Substitutions in a nanobody against a DUF5069 protein

The target is a DUF5069 domain-containing protein from Planctomycetota.

Target sequence: MPRRQLRERFEALARTWRNECRFSSSMTEIAMHPAYQQIIGMGRDAVEFLLQELDRQPDHWFWALCAITGEDPVPPEDKGDLAAMAKVWLHWGKEHHYV

Starting nanobody, numbered sequentially along the chain: QVQLVESGGGSVQAGGSLRLSCAASGNISGILAMGWFRQGPGKEREGVASIVRRDGSTYYTDSVKGRFTISQDNAKNTIYLQMNSLKPEDTAMYFCAGFEGREDGGFLSLGRIYWGRGTQVTVSS

This is the structural model for those sequences.
């Protein structure tokens, strides 16, 4: 799939997820949402897009990144701190040439 | 560490049924949810169904709603996927996933995603 079509697919899924989860009080429901799961299914094609979203605004993309890459670069002391976790993943992305 | 072992894959004719199992072992106390992904020939991996261990809430992709049922037996640390009315489009390698995490006061603390090695499902017309 061409990169433009991949970006369009990612953006549509992310928009659906944001729209359907903005009133949810359950973080588990937010992460298990089918659109979120489909972003995981895009695999490594979605990694650059996820990292770009973290750079723009830290958000709940860390499960998707962990699931896709099989990596867990965030040290235990930073878990739960969205800004710190975003910085770790952006550094990881630069080292692995995704950004 | 968590290990996930899938079983129950095989070949069936369209309209048939299969039941997949995924047994979890190791330190599973931190696993919030488990689920099934699949990857068909030349396709991206896609989410199929998932279940939250504590309350049994289930989630399905639209293409399997009404045909597939995810369930759990927490005494055996096992999840199941009952696949009915199978179509050739369901042909894929099916992977079990375990989602490490904890919900704390409205936030979801992240952990690892554990993957099984997969079990093949082939549906012939």
């Amino acid at each position: 799939m061409p990169r433009r079509q991949l970006r369009e697919r990612f953006e549509a899924l992310a928009r659906t997820w944001r729209n359907e989860c903005r009133f949810s009080s359950s973080m588990t429901e937010i992460a298990m949402h089918p659109a979120y799961q489909q972003i995981i299914g895009m695999g490594r094609d979605a990694v650059e897009f996820l990292l770009q979203e973290l750079d723009r605004q830290p958000d709940h993309w860390f499960w998707a990144l962990c699931a896709i890459t099989g990596e867990d670069p965030v040290p235990p002391e930073d878990k739960g701190d969205l800004a710190a976790m975003a910085k770790v993943w952006l550094h990881w992305g630069k080292e692995h040439h995704y950004v | 560490q968590v290990q996930l072992v899938e079983s129950g894959g095989g070949s069936v004719q369209a309209g048939g049924s299969l039941r997949l199992s995924c047994a979890a072992s190791g330190n599973i106390s931190g696993i919030l949810a488990m689920g099934w992904f699949r990857q068909g020939p030349g396709k991206e991996r896609e989410g199929v169904a998932s279940i939250v261990r504590r309350d049994g809430s289930t989630y399905y992709t639209d293409s399997v709603k009404g045909r597939f049922t995810i369930s759990q037996d927490n005494a055996k640390n096992t999840i199941y996927l009952q696949m009915n009315s199978l179509k050739p489009e369901d042909t894929a390698m099916y992977f079990c996933a375990g989602f490490e995490g904890r919900e704390d006061g409205g936030f979801l603390s992240l952990g690892r995603i554990y993957w099984g090695r997969g079990t093949q499902v082939t549906v012939s017309s």

All structures and binding effects described here come from computed predictions, not from measurements.

The first mutant carries F107Y in the binder's CDR3. The starting design has no reliable placement on the target, so F107 has no contacts to cite. The mutant scores above it and becomes the reference, the design on which further substitutions are made and judged. Y107 lies against target K79, G80 and M85, and its added hydroxyl may suit this partly polar patch better than a bare ring.

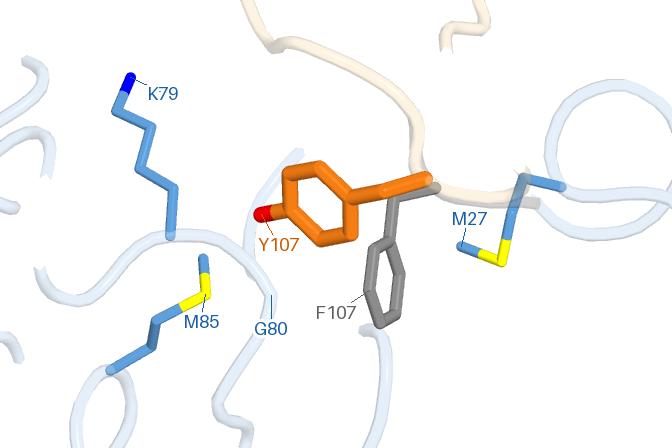
F107Y with target M27, K79, G80 and M85, showing the old side chain in gray, the new one in orange and target residues in blue. The close-ups each come from a single predicted structure, whose polar contacts are dashed; only those that persist from model to model count as bonds in the text.

I113L alters a CDR3 residue that rests on target A67. The result is a predicted gain, and L113 is kept. Leucine touches the same alanine, so the contacts do not explain the difference, though moving the branch away from the backbone may ease the fit against the target helix.

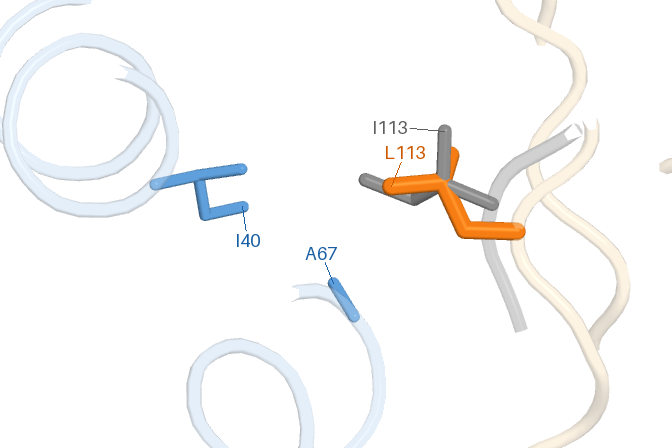
I113L beside target I40 and A67.

F99T replaces a CDR3 ring that touches target M32, Q37 and W63. The modelled interface deteriorates sharply, and F99 stays. The mutant cannot be placed with confidence, probably because a small, polar threonine cannot cover the largely hydrophobic surface that the ring spans.

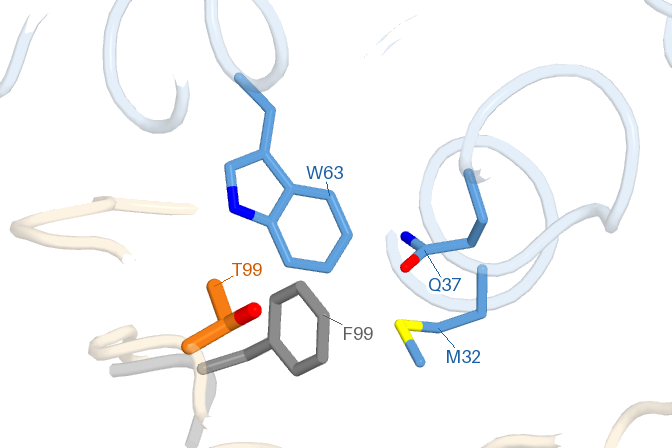
F99T with target M32, Q37 and W63.

In CDR2, V52P changes a valine that leans on target T28. This mutant scores far below the reference and is dropped. No dependable binding mode emerges. Proline restricts the backbone and lacks an amide hydrogen, so it may distort the start of the loop.

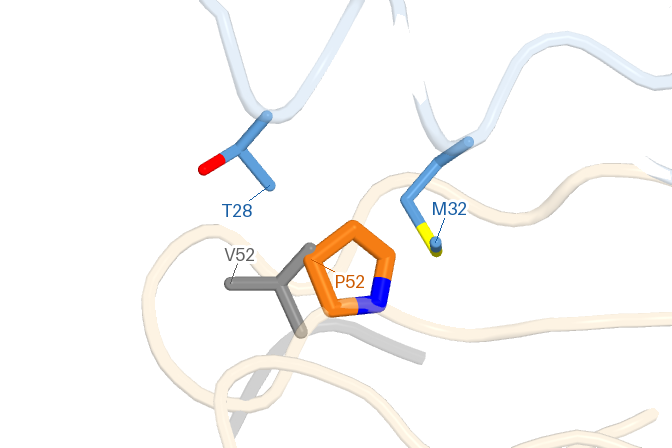
V52P near target T28 and M32.

A33F puts a ring in CDR1, where the alanine's methyl group meets target M32. A large predicted loss follows, so A33 remains. The complex no longer has a well-defined arrangement, which suggests too little room here for phenylalanine.

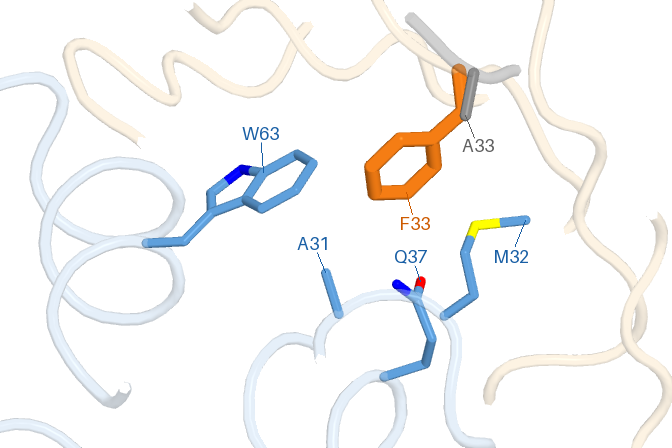
A33F among target A31, M32, Q37 and W63.

The next substitution is E103Y in CDR3. The glutamate touches target S26 and M27, and hydrogen-bonds to T28 and to the backbone of M27. The mutant scores far below the reference and is set aside. Its placement is too uncertain for contacts to explain why. Tyrosine may fit poorly in this version of the loop, but one replacement cannot show which property is responsible.

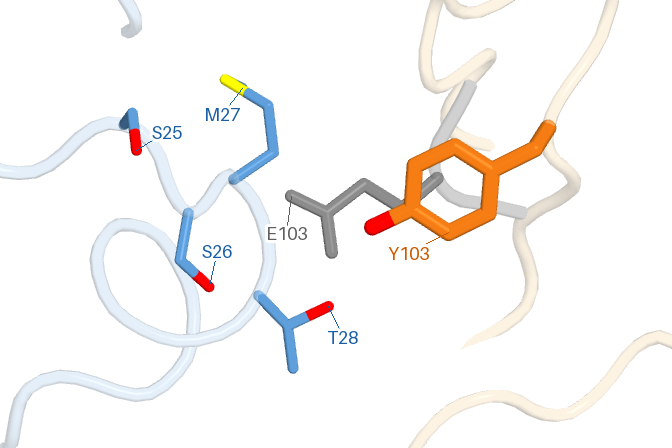
E103Y alongside target S25, S26, M27 and T28.

L32Y exchanges a CDR1 leucine that contacts target W63. It scores about level with the reference and is not adopted. Y32 instead touches target T28 and hydrogen-bonds to it, and binder Y59 also reaches T28. Meanwhile, binder V52 leaves T28, and binder E103 loses its contact and hydrogen bond with target M27. A new hydrogen bond need not bring a net benefit, perhaps because the groups involved must give up water to form it.

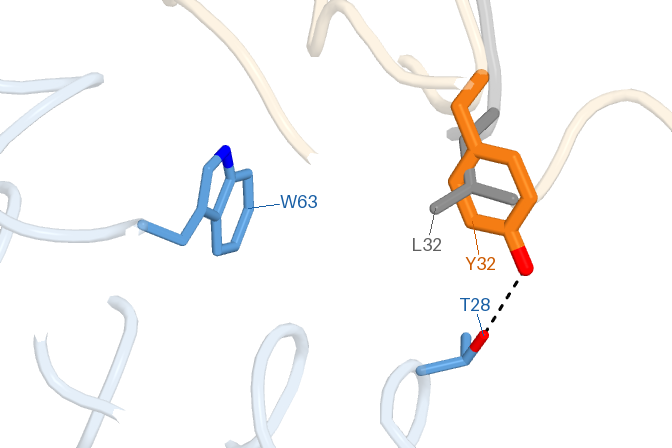
L32Y with target T28 and W63.

F99G removes the CDR3 side chain lying across target M32, Q37 and W63. The predicted loss is large, and the reference is unchanged. As with threonine, the binder finds no convincing position. Together, the two mutants suggest that the ring's broad contact anchors the interface.

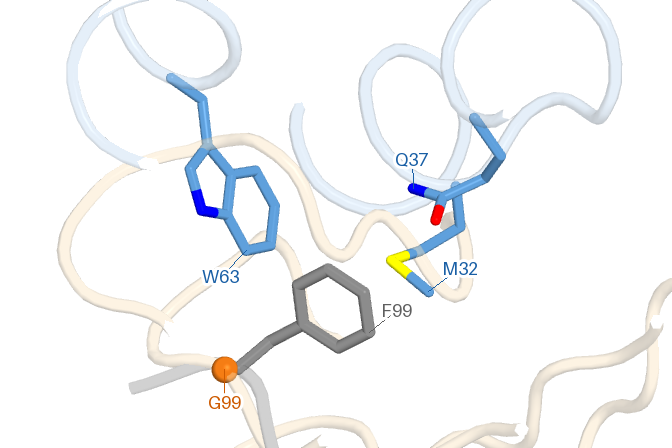
F99G with target M32, Q37 and W63.

L113F enlarges the CDR3 residue next to target A67. The modelled interface deteriorates badly, so leucine is retained. There is no trustworthy complex to inspect, but a rigid ring may be too bulky for a site that accepts leucine and isoleucine.

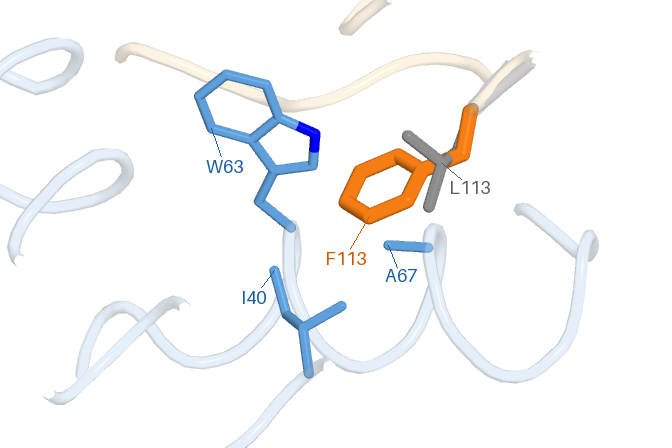
L113F near target I40, W63 and A67.

L32F returns to the CDR1 leucine that touches target W63. The modelled interface improves, and this mutant becomes the reference. F32 settles against target M32, while binder V52 and E103 lose the same contacts as with L32Y. Since the two rings differ only by a hydroxyl, the likely lesson is that this position prefers a wholly nonpolar ring beside the methionine.

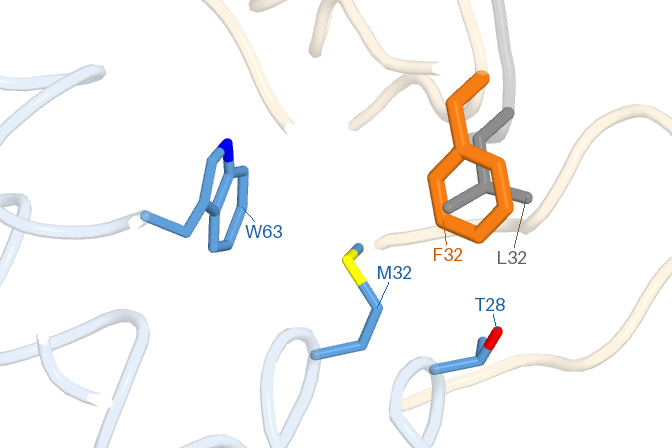
L32F with target T28, M32 and W63.

G105S adds a small side chain at a CDR3 position with no persistent target contact. The prediction is essentially unchanged, and glycine stays. Serine makes no lasting contact either, consistent with a position that contributes little directly.

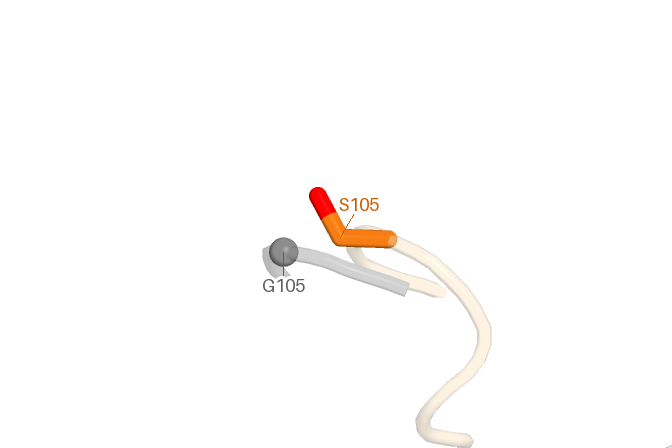
G105S, with no target residue near enough to be drawn.

L110G strips away a CDR3 side chain that lies on target W63. The mutant scores above the reference and replaces it. G110 has no stable target contact, but the backbone of binder E100 now hydrogen-bonds to W63, and binder V52 and E103 regain their contacts with target T28 and M27, respectively. Less bulk or more flexibility may let the loop seat better, so a residue that touches the target is not necessarily helping.

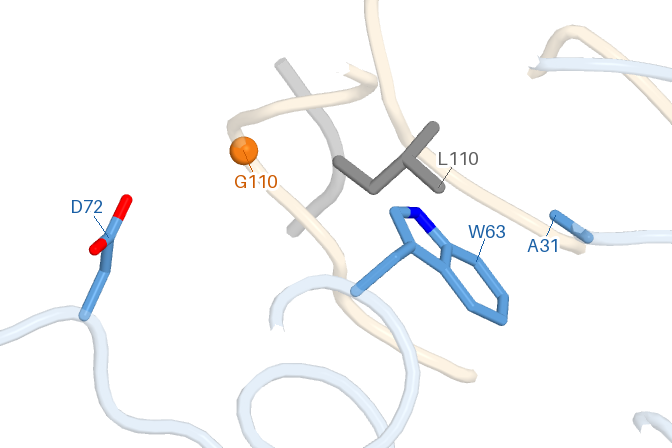
L110G with target A31, W63 and D72.

Y59R introduces a charge in CDR2, where the tyrosine meets target M32. There is neither a clear predicted gain nor a loss, and Y59 is retained. Arginine keeps the M32 contact and also reaches target P34. Its long aliphatic stem may stand in for the ring.

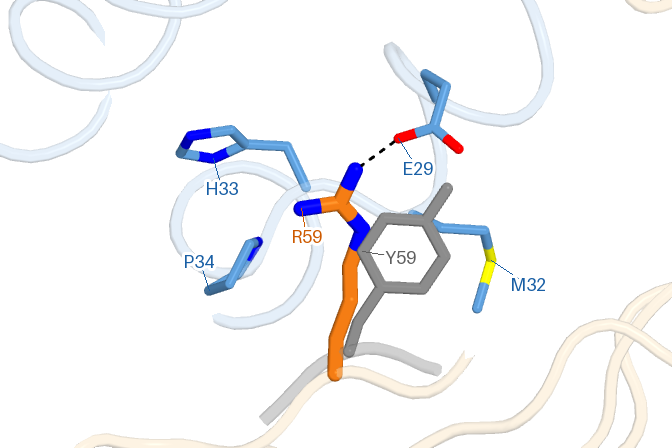
Y59R beside target E29, M32, H33 and P34.

L113F is now tried on the reference containing F32 and G110, where the leucine still contacts target A67. It scores far below that reference and is discarded. This time the ring can be located, touching target I40 and W63 as well as A67. The added contacts bring no net benefit, plausibly because the ring crowds its surroundings.

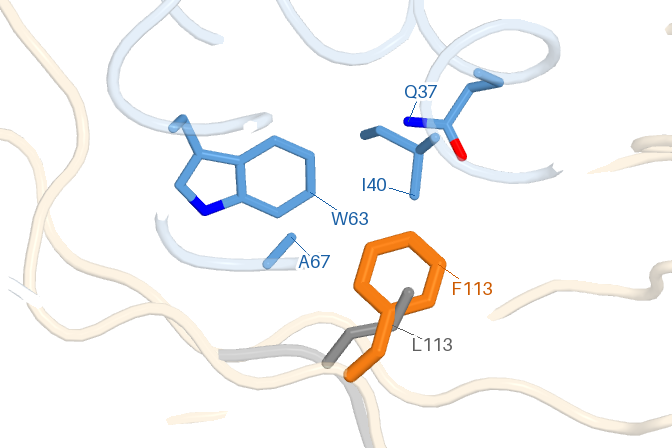
L113F among target Q37, I40, W63 and A67.

L108I reshapes a CDR3 side chain that touches target M27 and W63. It brings a predicted loss, and L108 stays. Isoleucine has the same partners, so the contacts offer no explanation, although branching next to the backbone may fit less comfortably.

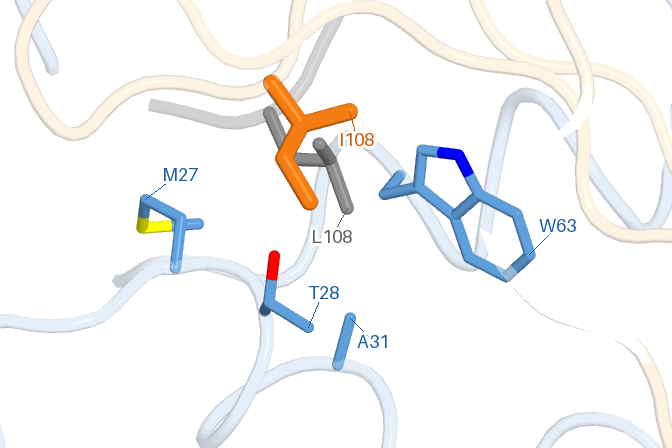
L108I with target M27, T28, A31 and W63.

E103W replaces the CDR3 glutamate, which in the current reference touches target M27 without its earlier hydrogen bonds. The modelled interface improves, and W103 is carried forward. Tryptophan stays on M27, and binder Y107 joins it there. Binder R102 also gains a salt bridge to target D72, and binder D104 meets target K79. The broad indole may suit the methionine and help position the loop. Because E103Y was made before L32F and L110G, the contrast between the two rings could reflect either their chemistry or their surroundings.

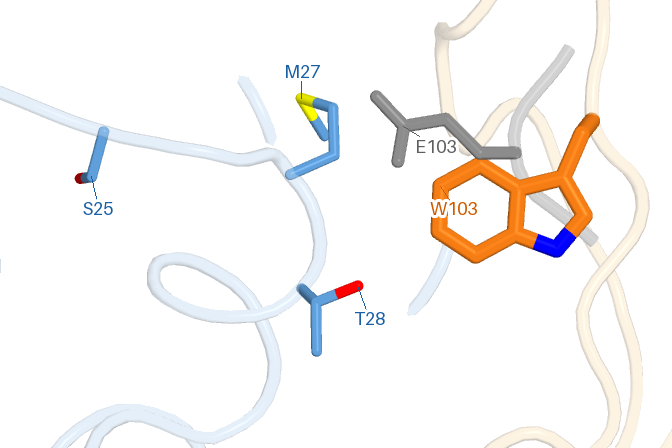
E103W alongside target S25, M27 and T28.

The best design overall is L32F/E103W/F107Y/L110G/I113L. It scores far above the starting nanobody, and its interface is predicted with confidence.

Final sequence: QVQLVESGGGSVQAGGSLRLSCAASGNISGIFAMGWFRQGPGKEREGVASIVRRDGSTYYTDSVKGRFTISQDNAKNTIYLQMNSLKPEDTAMYFCAGFEGRWDGGYLSGGRLYWGRGTQVTVSS

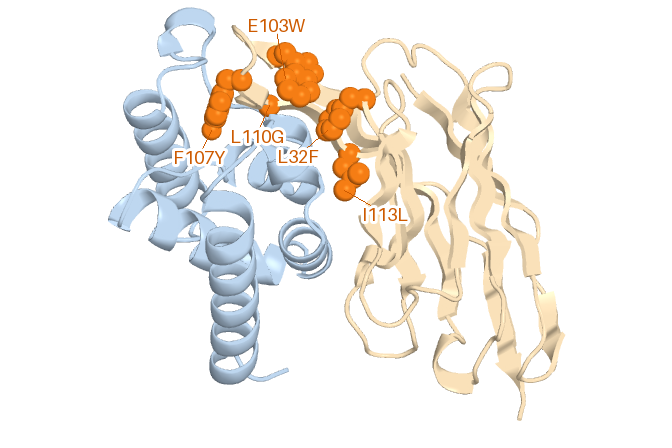
The final complex, with the target in pale blue, the binder in pale orange and side chains that differ from the start as orange spheres.

Against this target, the predictions favor closely fitted hydrophobic side chains over target M27, M32 and W63. Binder F99 appears central, spanning target M32, Q37 and W63, while binder F32 ends up against T28, M32 and W63. Around target M27, the preferred binder residues are tryptophan at 103, tyrosine at 107 and leucine at 108. In the final model, Y107 also touches target H60, F62 and L82 and hydrogen-bonds to H60. Elsewhere on the binder, the predictions favor a small alanine at 33, valine at 52, leucine at 113 and glycine at 110.

Polar contacts complete the modelled interface. Binder R102 and E44 form salt bridges with target D72 and R9, respectively, although R102 also sits near the like charge of target K79. Hydrogen bonds link the binder's E100 backbone to target W63, its R45 backbone to target G41, and its G47 backbone and T61 to target Q38. None of these binder positions was varied, so their individual importance is untested.

The predictions argue against shrinking binder F99, placing a bulky ring at 33 or 113, putting proline at 52, or using isoleucine for leucine at 108 or 113. Tyrosine at 103 is also strongly disfavored in the one setting tried, while Y59R and G105S make little predicted difference.